User: The target is the flagellar protein FliT from Paenibacillus: MEDKHFQLLFTELQRISAQAISDISAMDTDELVSFVERREEIVSAMKPYLSLISSNDKQIIEQMLKDEQVIVDRMYELKNEAGEWLQNLSTVRVQQNAYKQSFSIDSLFIDHRK

The starting design is a 68-residue minibinder: MTEEERRELRALVTLQRKYARGSMAKLKKALIDLGYGNDDLDRIHARLVKQARDAREAADRFQAALDA

Predicted complex (target, then binder):
Amino acid sequence: MEDKHFQLLFTELQRISAQAISDISAMDTDELVSFVERREEIVSAMKPYLSLISSNDKQIIEQMLKDEQVIVDRMYELKNEAGEWLQNLSTVRVQQNAYKQSFSIDSLFIDHRK
Amino acid sequence: MTEEERRELRALVTLQRKYARGSMAKLKKALIDLGYGNDDLDRIHARLVKQARDAREAADRFQAALDA
Repeated sequence: MEDKHFQLLFTELQRISAQAISDISAMDTDELVSFVERREEIVSAMKPYLSLISSNDKQIIEQMLKDEQVIVDRMYELKNEAGEWLQNLSTVRVQQNAYKQSFSIDSLFIDHRK
Repeated sequence: MTEEERRELRALVTLQRKYARGSMAKLKKALIDLGYGNDDLDRIHARLVKQARDAREAADRFQAALDA
């Protein structure tokens, strides 16, 4: 009974991981969220039963962990793209503020700070 | 920022936070605790932990931009 439950969870983990790796470039952010959430649920459910793994199961998990680099690279791309976009917005704000300070008549002609 | 841009950034925050939970790093840690450690698994573990931490940091940065 517990062994069948573990094997169903393990098979589903393999299936969704392989599918995500295969489809990674076509998955949008919402699909990635669903995938990560579902995988977390499966791993959490497997945890009480991990003493049931065979040597073969261990090797399969090791391969899945190596293949995780594909998912990691995609996550890295998404955060770097968003980070560059946010950095560009910040740069525009700083340039605009510097421009406004440059044209401030109070800064150029009158010094009231002293 | 437009509403579309805010919606996309919120989705990215959600994604990065869920990834930062580190489910695969936790799975690998459990294998180590069961005695299945080797040099390859240790290296993979360290990389997955770092990558989960990086995702958490990115999510916090993006959330701060949403809150500004």

Where does it sit?

Model: Its three helices lie against a mostly helical surface of FliT. The site combines nonpolar residues, including Val33, Leu65, Met75 and Leu86, with charged ones such as Glu37, Glu40, Glu68 and Lys79. All structures and outcomes here are computed predictions, with no binding measurements behind them.

User: What does p.Tyr19Arg do?

Model: The variant ranks far worse than the start. In binder helix 1, Tyr19 rests against target Val36 and Met75 and hydrogen-bonds to Glu68. The arginine variant cannot be placed reliably, but a flexible, charged chain is probably a poor substitute for a ring between nonpolar neighbours.

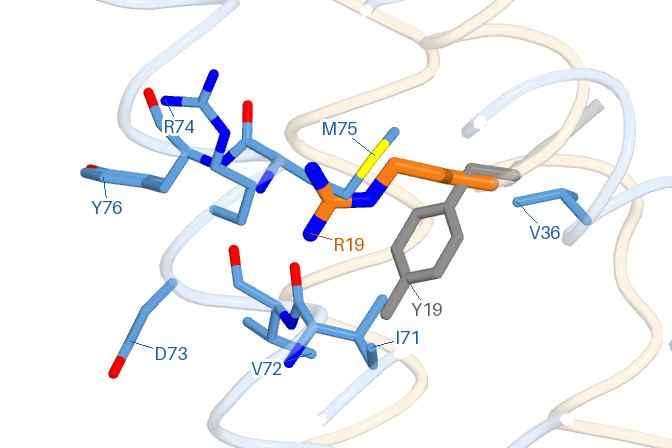
The p.Tyr19Arg swap, overlaid on the earlier pose, with the old side chain gray, the new one orange and target residues including Val36 and Met75 blue. Throughout, dashed lines are the polar contacts of just the one model drawn; the text goes by what most predictions agree on, which may be fewer bonds.

User: And p.Gln16Leu + p.Tyr36Phe + p.Phe62Tyr?

Model: It ranks worse than the start. Binder Leu16 meets target Met75, and loop residue Phe36 stays against target Lys58. In helix 3, Tyr62 hydrogen-bonds to the backbone of target Lys79 but loses phenylalanine's contact with Ala82. The added hydroxyl may shift the ring unfavorably, though its effect is not isolated.

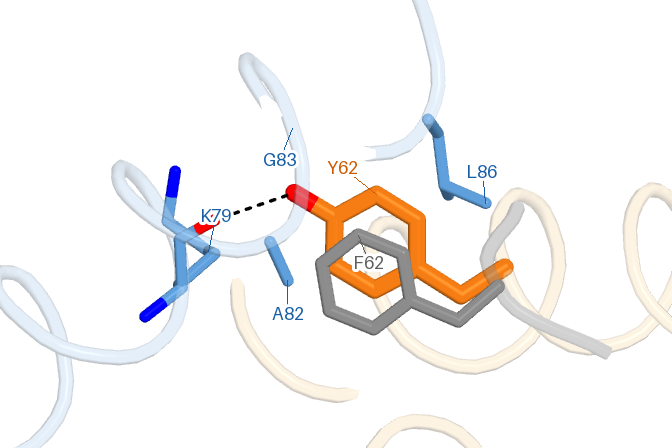
The p.Phe62Tyr swap beside target Lys79, Ala82 and Leu86.

User: What about p.Gln16Leu alone?

Model: The ranking is essentially unchanged, so the start is kept. Either side chain at this helix 1 position only grazes target Met75. That points to the swaps at 36 or 62 as the likelier cause of the previous setback.

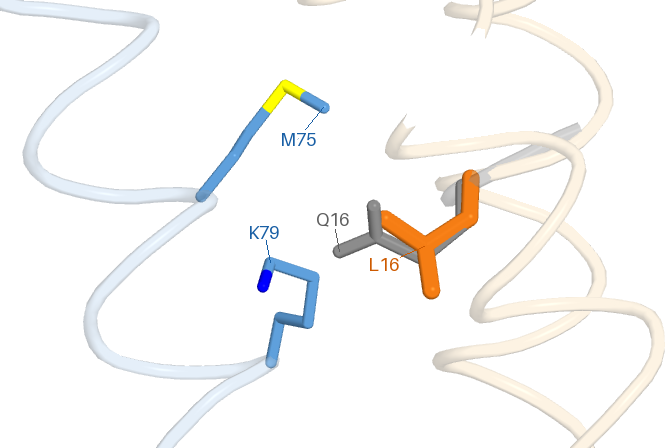
The p.Gln16Leu swap near target Met75 and Lys79.

User: How does p.Lys18Asn fare?

Model: It ranks about level with the start and is not carried forward. In helix 1, Lys18 touches target Val33 and forms a salt bridge with Glu37. Asparagine instead touches Val36 and hydrogen-bonds to Glu37, apparently an even trade.

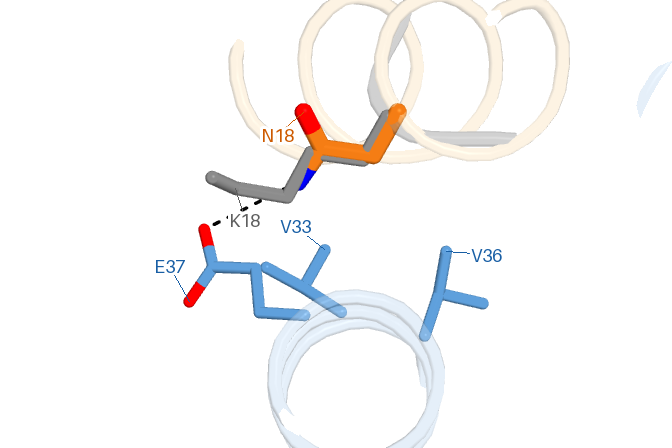
The p.Lys18Asn swap with target Val33, Val36 and Glu37.

User: What happens with p.Ala11Val + p.Gln51Tyr?

Model: The modelled interaction gets stronger, making this the best design so far. In helix 1, Val11 keeps alanine's contact with target Thr29 and adds Asp30. In helix 3, Tyr51 trades glutamine's contact with target Val72 for Met75 and Tyr76. A ring plausibly suits that nonpolar patch, but either swap could be responsible.

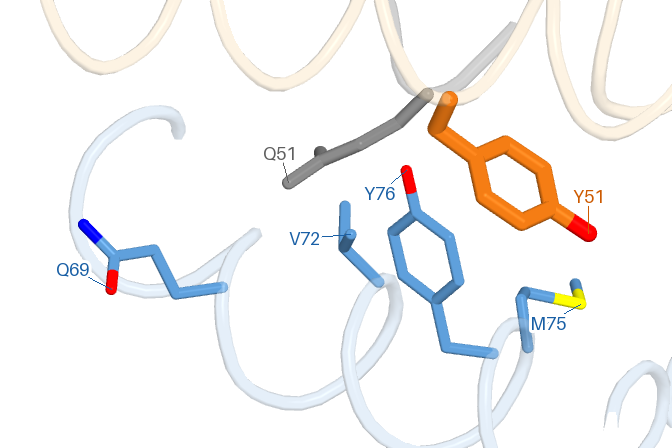
The p.Gln51Tyr swap among target Val72, Met75 and Tyr76.

User: On that design, what about p.Glu5Lys + p.Leu15Arg + p.Lys28Met?

Model: This ranks far worse. Binder Leu15 nestles among target Thr29, Leu32, Val33 and Met75, whereas arginine retains only Val33, and its helix 1 neighbours Val11 and Thr14 lose their contacts. Lys5 hardly reaches target Trp85, where glutamate rests, while Met28 keeps target Leu65. Putting charge into a hydrophobic cluster is the likeliest problem.

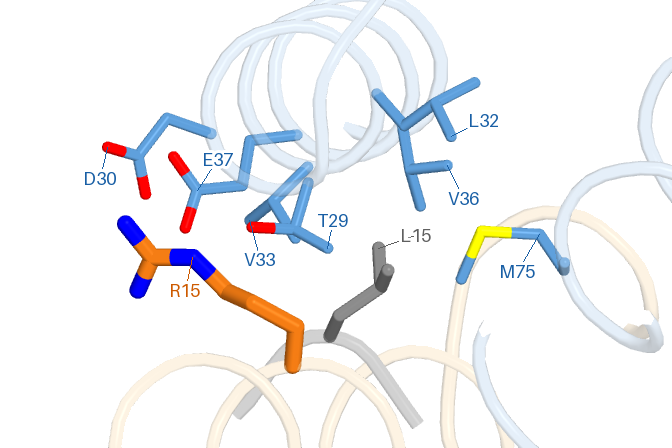
The p.Leu15Arg swap facing target Thr29, Leu32, Val33 and Met75.

User: And p.Val11Ala + p.Tyr51Gln + p.Ala55Phe?

Model: It ranks better and becomes the best design so far. Two swaps restore starting residues, leaving Phe55 as the only difference from the start and the source of the gain over it. In helix 3, alanine merely brushes target Lys79, while phenylalanine lies against Met75, Tyr76 and Lys79. A ring seems to cover this patch better from position 55 than from 51.

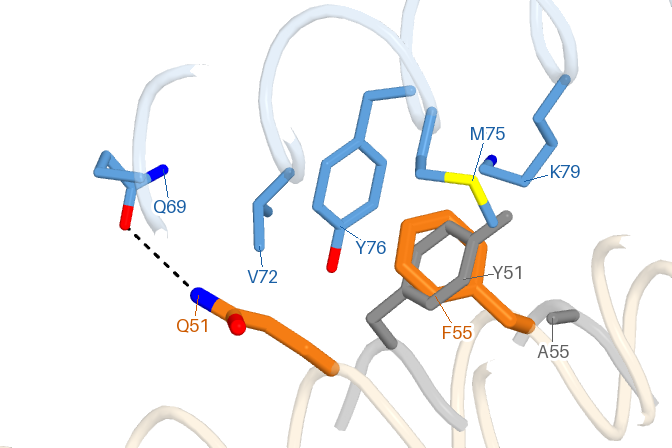
The p.Tyr51Gln + p.Ala55Phe swaps with target Val72, Met75, Tyr76 and Lys79.

User: What comes of p.Gln16Trp + p.Ala30Met + p.Gln51Val?

Model: The modelled interaction gets weaker. Trp16 reaches target Leu78 and Lys79, Met30 in helix 2 adds target Lys47 to Leu50, and Val51 keeps glutamine's partners, target Val72 and Tyr76. Elsewhere, binder Leu9 loses target Leu86. The extra bulk may disturb the fit, but the contacts show no clear cause.

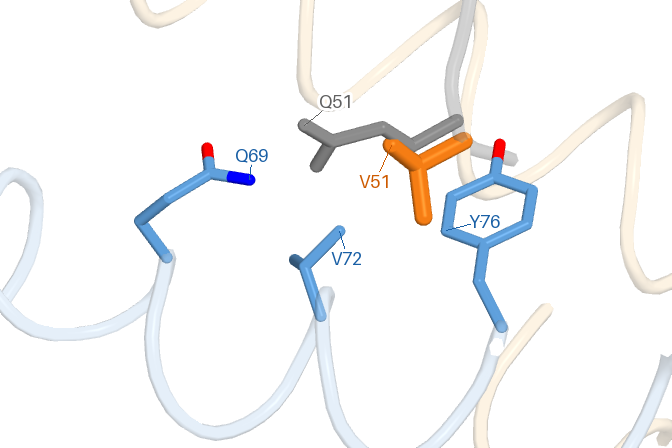
The p.Gln51Val swap beside target Val72 and Tyr76.

User: How about p.Ile44Met?

Model: This variant ranks better, so Met44 joins Phe55 in the best design so far. Both isoleucine and methionine rest on target Leu65 from helix 3, and binder Tyr19 now regains target Val36 while losing Val72. The unbranched chain may settle more easily, although the contacts do little to explain the gain.

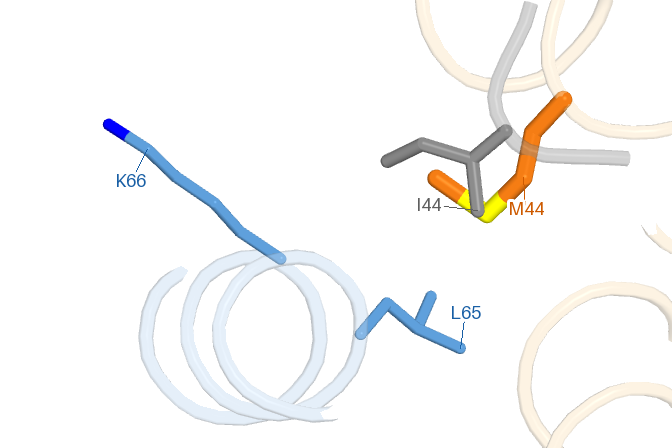
The p.Ile44Met swap near target Leu65 and Lys66.

User: What does p.Ala11His + p.Arg21Asn + p.Ser23Asn do?

Model: It ranks worse. His11 exchanges contact with target Thr29 for a hydrogen bond to Asp30. Where helices 1 and 2 meet, Asn21 loses arginine's salt bridge to target Glu37, and Asn23 loses serine's hydrogen bond to target Glu40 and contact with Val43. Letting go of those glutamates probably outweighs the new bond.

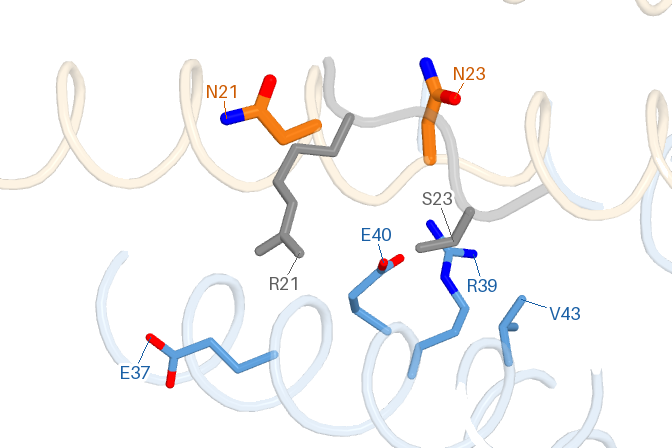
The p.Arg21Asn + p.Ser23Asn swaps with target Glu37, Arg39, Glu40 and Val43.

User: And p.Glu5Met + p.Gln16Phe + p.Leu34Gln?

Model: The result is a weaker modelled interaction. Met5 stays on target Trp85, and Phe16 gains a footing on target Met75 and Lys79. In helix 2, Gln34 replaces leucine's packing against target Ser51 and Ile53 with a hydrogen bond to the Leu50 backbone. That lost packing may matter, as may binder Arg21 and Ser23 losing their bonds to the target's glutamates.

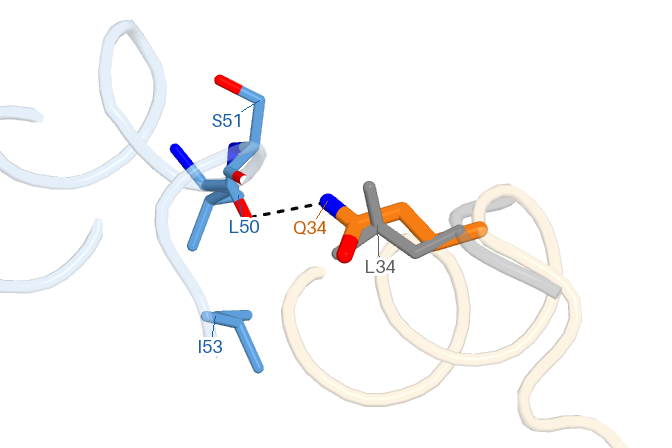
The p.Leu34Gln swap beside target Leu50, Ser51 and Ile53.

User: What about p.Thr14Trp + p.Asp54Glu + p.Phe55Tyr?

Model: It ranks far worse. Trp14 spreads from target Val33 onto Val36 and Glu37, and binder Lys18 loses its salt bridge there, perhaps through crowding. Glu54 keeps aspartate's hydrogen bond to target Tyr76 but not its packing. Tyr55 retains the ring contacts and adds a hydrogen bond to the backbone of target Val72. No single swap can be blamed.

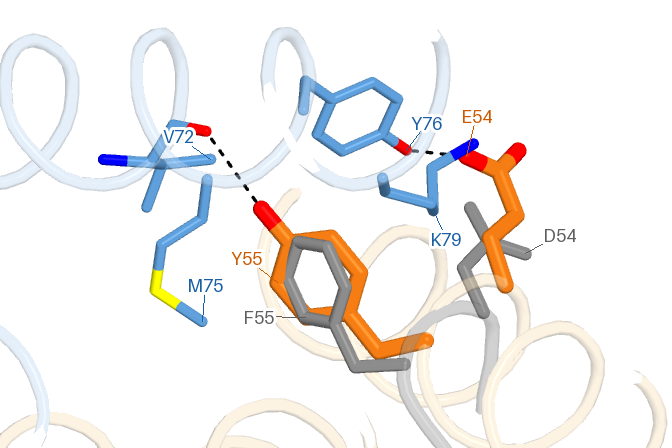
The p.Asp54Glu + p.Phe55Tyr swaps with target Val72, Met75, Tyr76 and Lys79.

User: How does p.Leu12Lys + p.Ala30Gly + p.Asp54Asn compare?

Model: The modelled interaction gets much weaker, and no dependable arrangement emerges. Before the swaps, binder Leu12, Ala30 and Asp54 meet target Leu78, Leu50 and Tyr76, respectively. Lysine brings charge to a hydrophobic contact, glycine tends to loosen helices, and asparagine alters hydrogen bonding, so any could contribute.

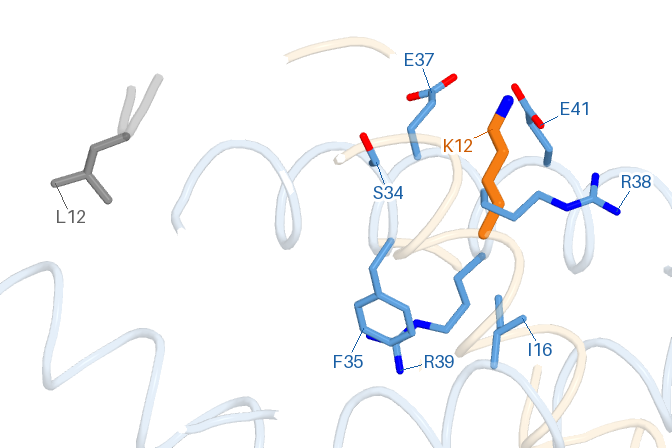
The p.Leu12Lys swap, overlaid on the earlier pose, with target residues including Ser34, Phe35 and Arg38.

User: And p.Glu8Asp + p.Lys28Ala + p.Met44Arg?

Model: The ranking hardly moves, so the Met44 design stays. In helix 1, Glu8 only skims target Thr29, and aspartate has no lasting partner. Ala28 and Arg44 both keep contact with target Leu65. Arginine's carbon stem may stand in for methionine, despite its like charge near target Lys66.

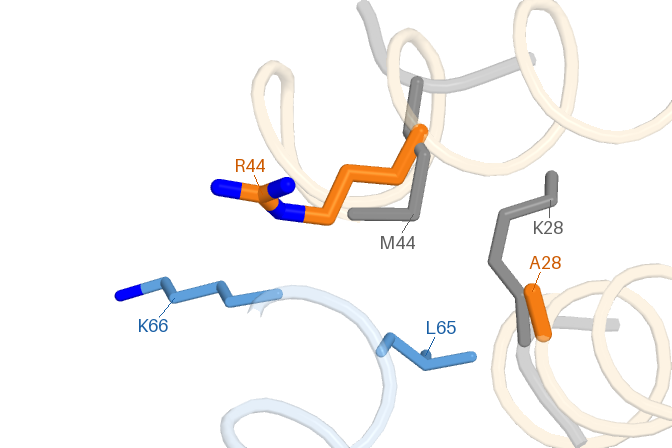
The p.Lys28Ala + p.Met44Arg swaps near target Leu65 and Lys66.

User: What happens with p.Gln51Arg + p.Phe55Gln + p.Phe62Asp?

Model: The variant ranks far worse, with its placement too uncertain to read contacts. The replaced helix 3 residues cover a target stretch from Val72 through Tyr76 and Lys79 to Leu86. Exchanging both rings for polar groups probably strips away much of that hydrophobic cover, though Arg51 may also contribute.

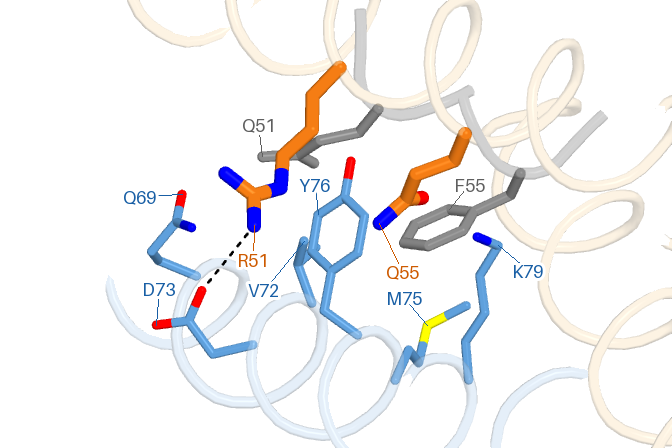
The p.Gln51Arg + p.Phe55Gln swaps with target Val72, Met75, Tyr76 and Lys79.

User: What does p.Asp54Leu do?

Model: It makes the modelled interaction much weaker. Binder Asp54 both hydrogen-bonds to target Tyr76 and lies against it. Leucine cannot form that bond and scarcely meets the ring, and binder Gln51 loses Tyr76 too. Since the glutamate and asparagine variants also rank far worse, albeit alongside other swaps, both aspartate's length and its carboxylate may matter.

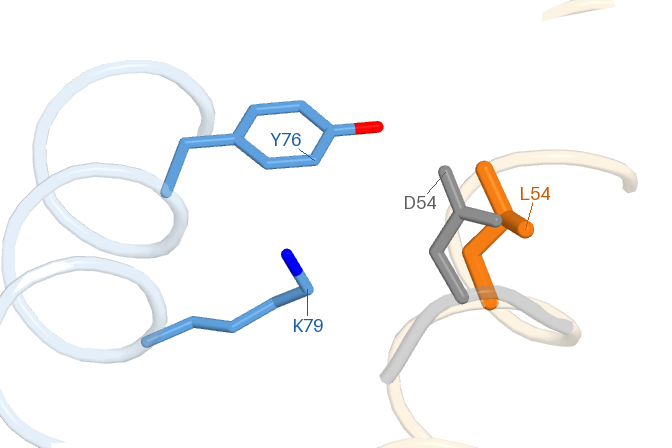
The p.Asp54Leu swap beside target Tyr76 and Lys79.

User: How about p.Arg21Met + p.Met24Arg + p.Phe55Ala?

Model: It ranks far worse. Met21 gives up the salt bridge to target Glu37. In helix 2, Arg24 loses methionine's contacts with target Met64 and Glu68 and puts positive charge beside target Arg39. Ala55 leaves the patch around target Met75 without its ring. Each change plausibly hurts.

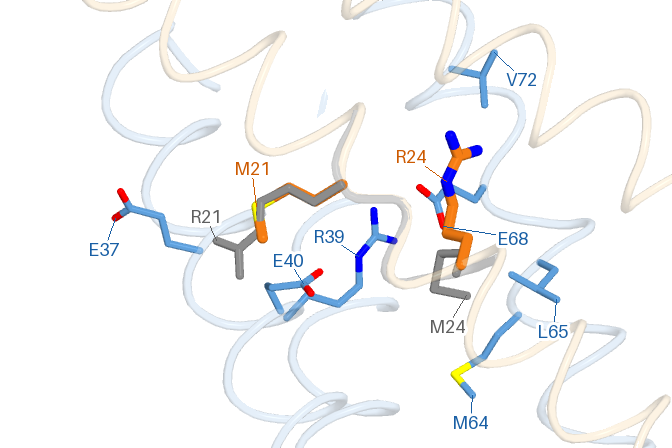
The p.Arg21Met + p.Met24Arg swaps among target Glu37, Arg39, Met64 and Glu68.

User: Which design is best overall?

Model: The one carrying p.Ile44Met + p.Ala55Phe, which ranks far better than the start and has a confidently predicted interface: MTEEERRELRALVTLQRKYARGSMAKLKKALIDLGYGNDDLDRMHARLVKQARDFREAADRFQAALDA

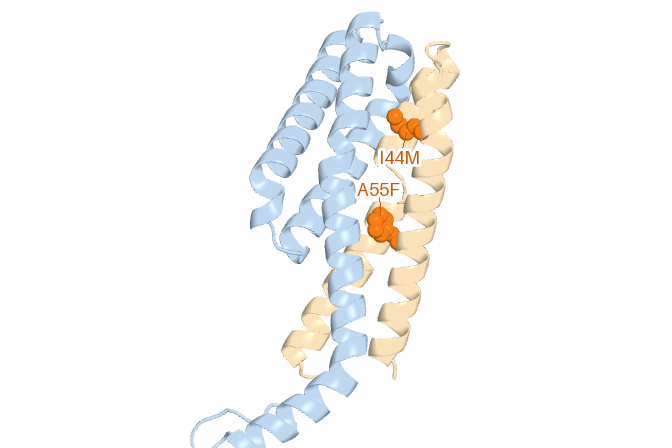
The final complex, with the target pale blue, the binder pale orange and its Met44 and Phe55 side chains as orange spheres.

User: What does this target want from a binder?

Model: The predictions favor broad hydrophobic contact supported by specific polar bonds. On binder helix 3, that means phenylalanine at 55 against target Met75, Tyr76 and Lys79, aspartate at 54 bonding to target Tyr76, and methionine at 44 on target Leu65. On helix 1, it means tyrosine at 19, touching target Val36 and Met75 and bonding to Glu68.

Less directly, the combined swaps favor keeping binder Leu12, Leu15, Met24, Leu34 and Phe62 nonpolar, with Arg21 and Ser23 paired to target Glu37 and Glu40. Binder positions 8, 18 and 28 appear more tolerant, and enlarging 16 shows no benefit.

The predictions argue against charge at binder positions 12, 15, 19, 24 and 62, removing the ring at 55, or making 54 hydrophobic. Extra bulk seems most useful where it covers open nonpolar surface while preserving the polar bonds nearby.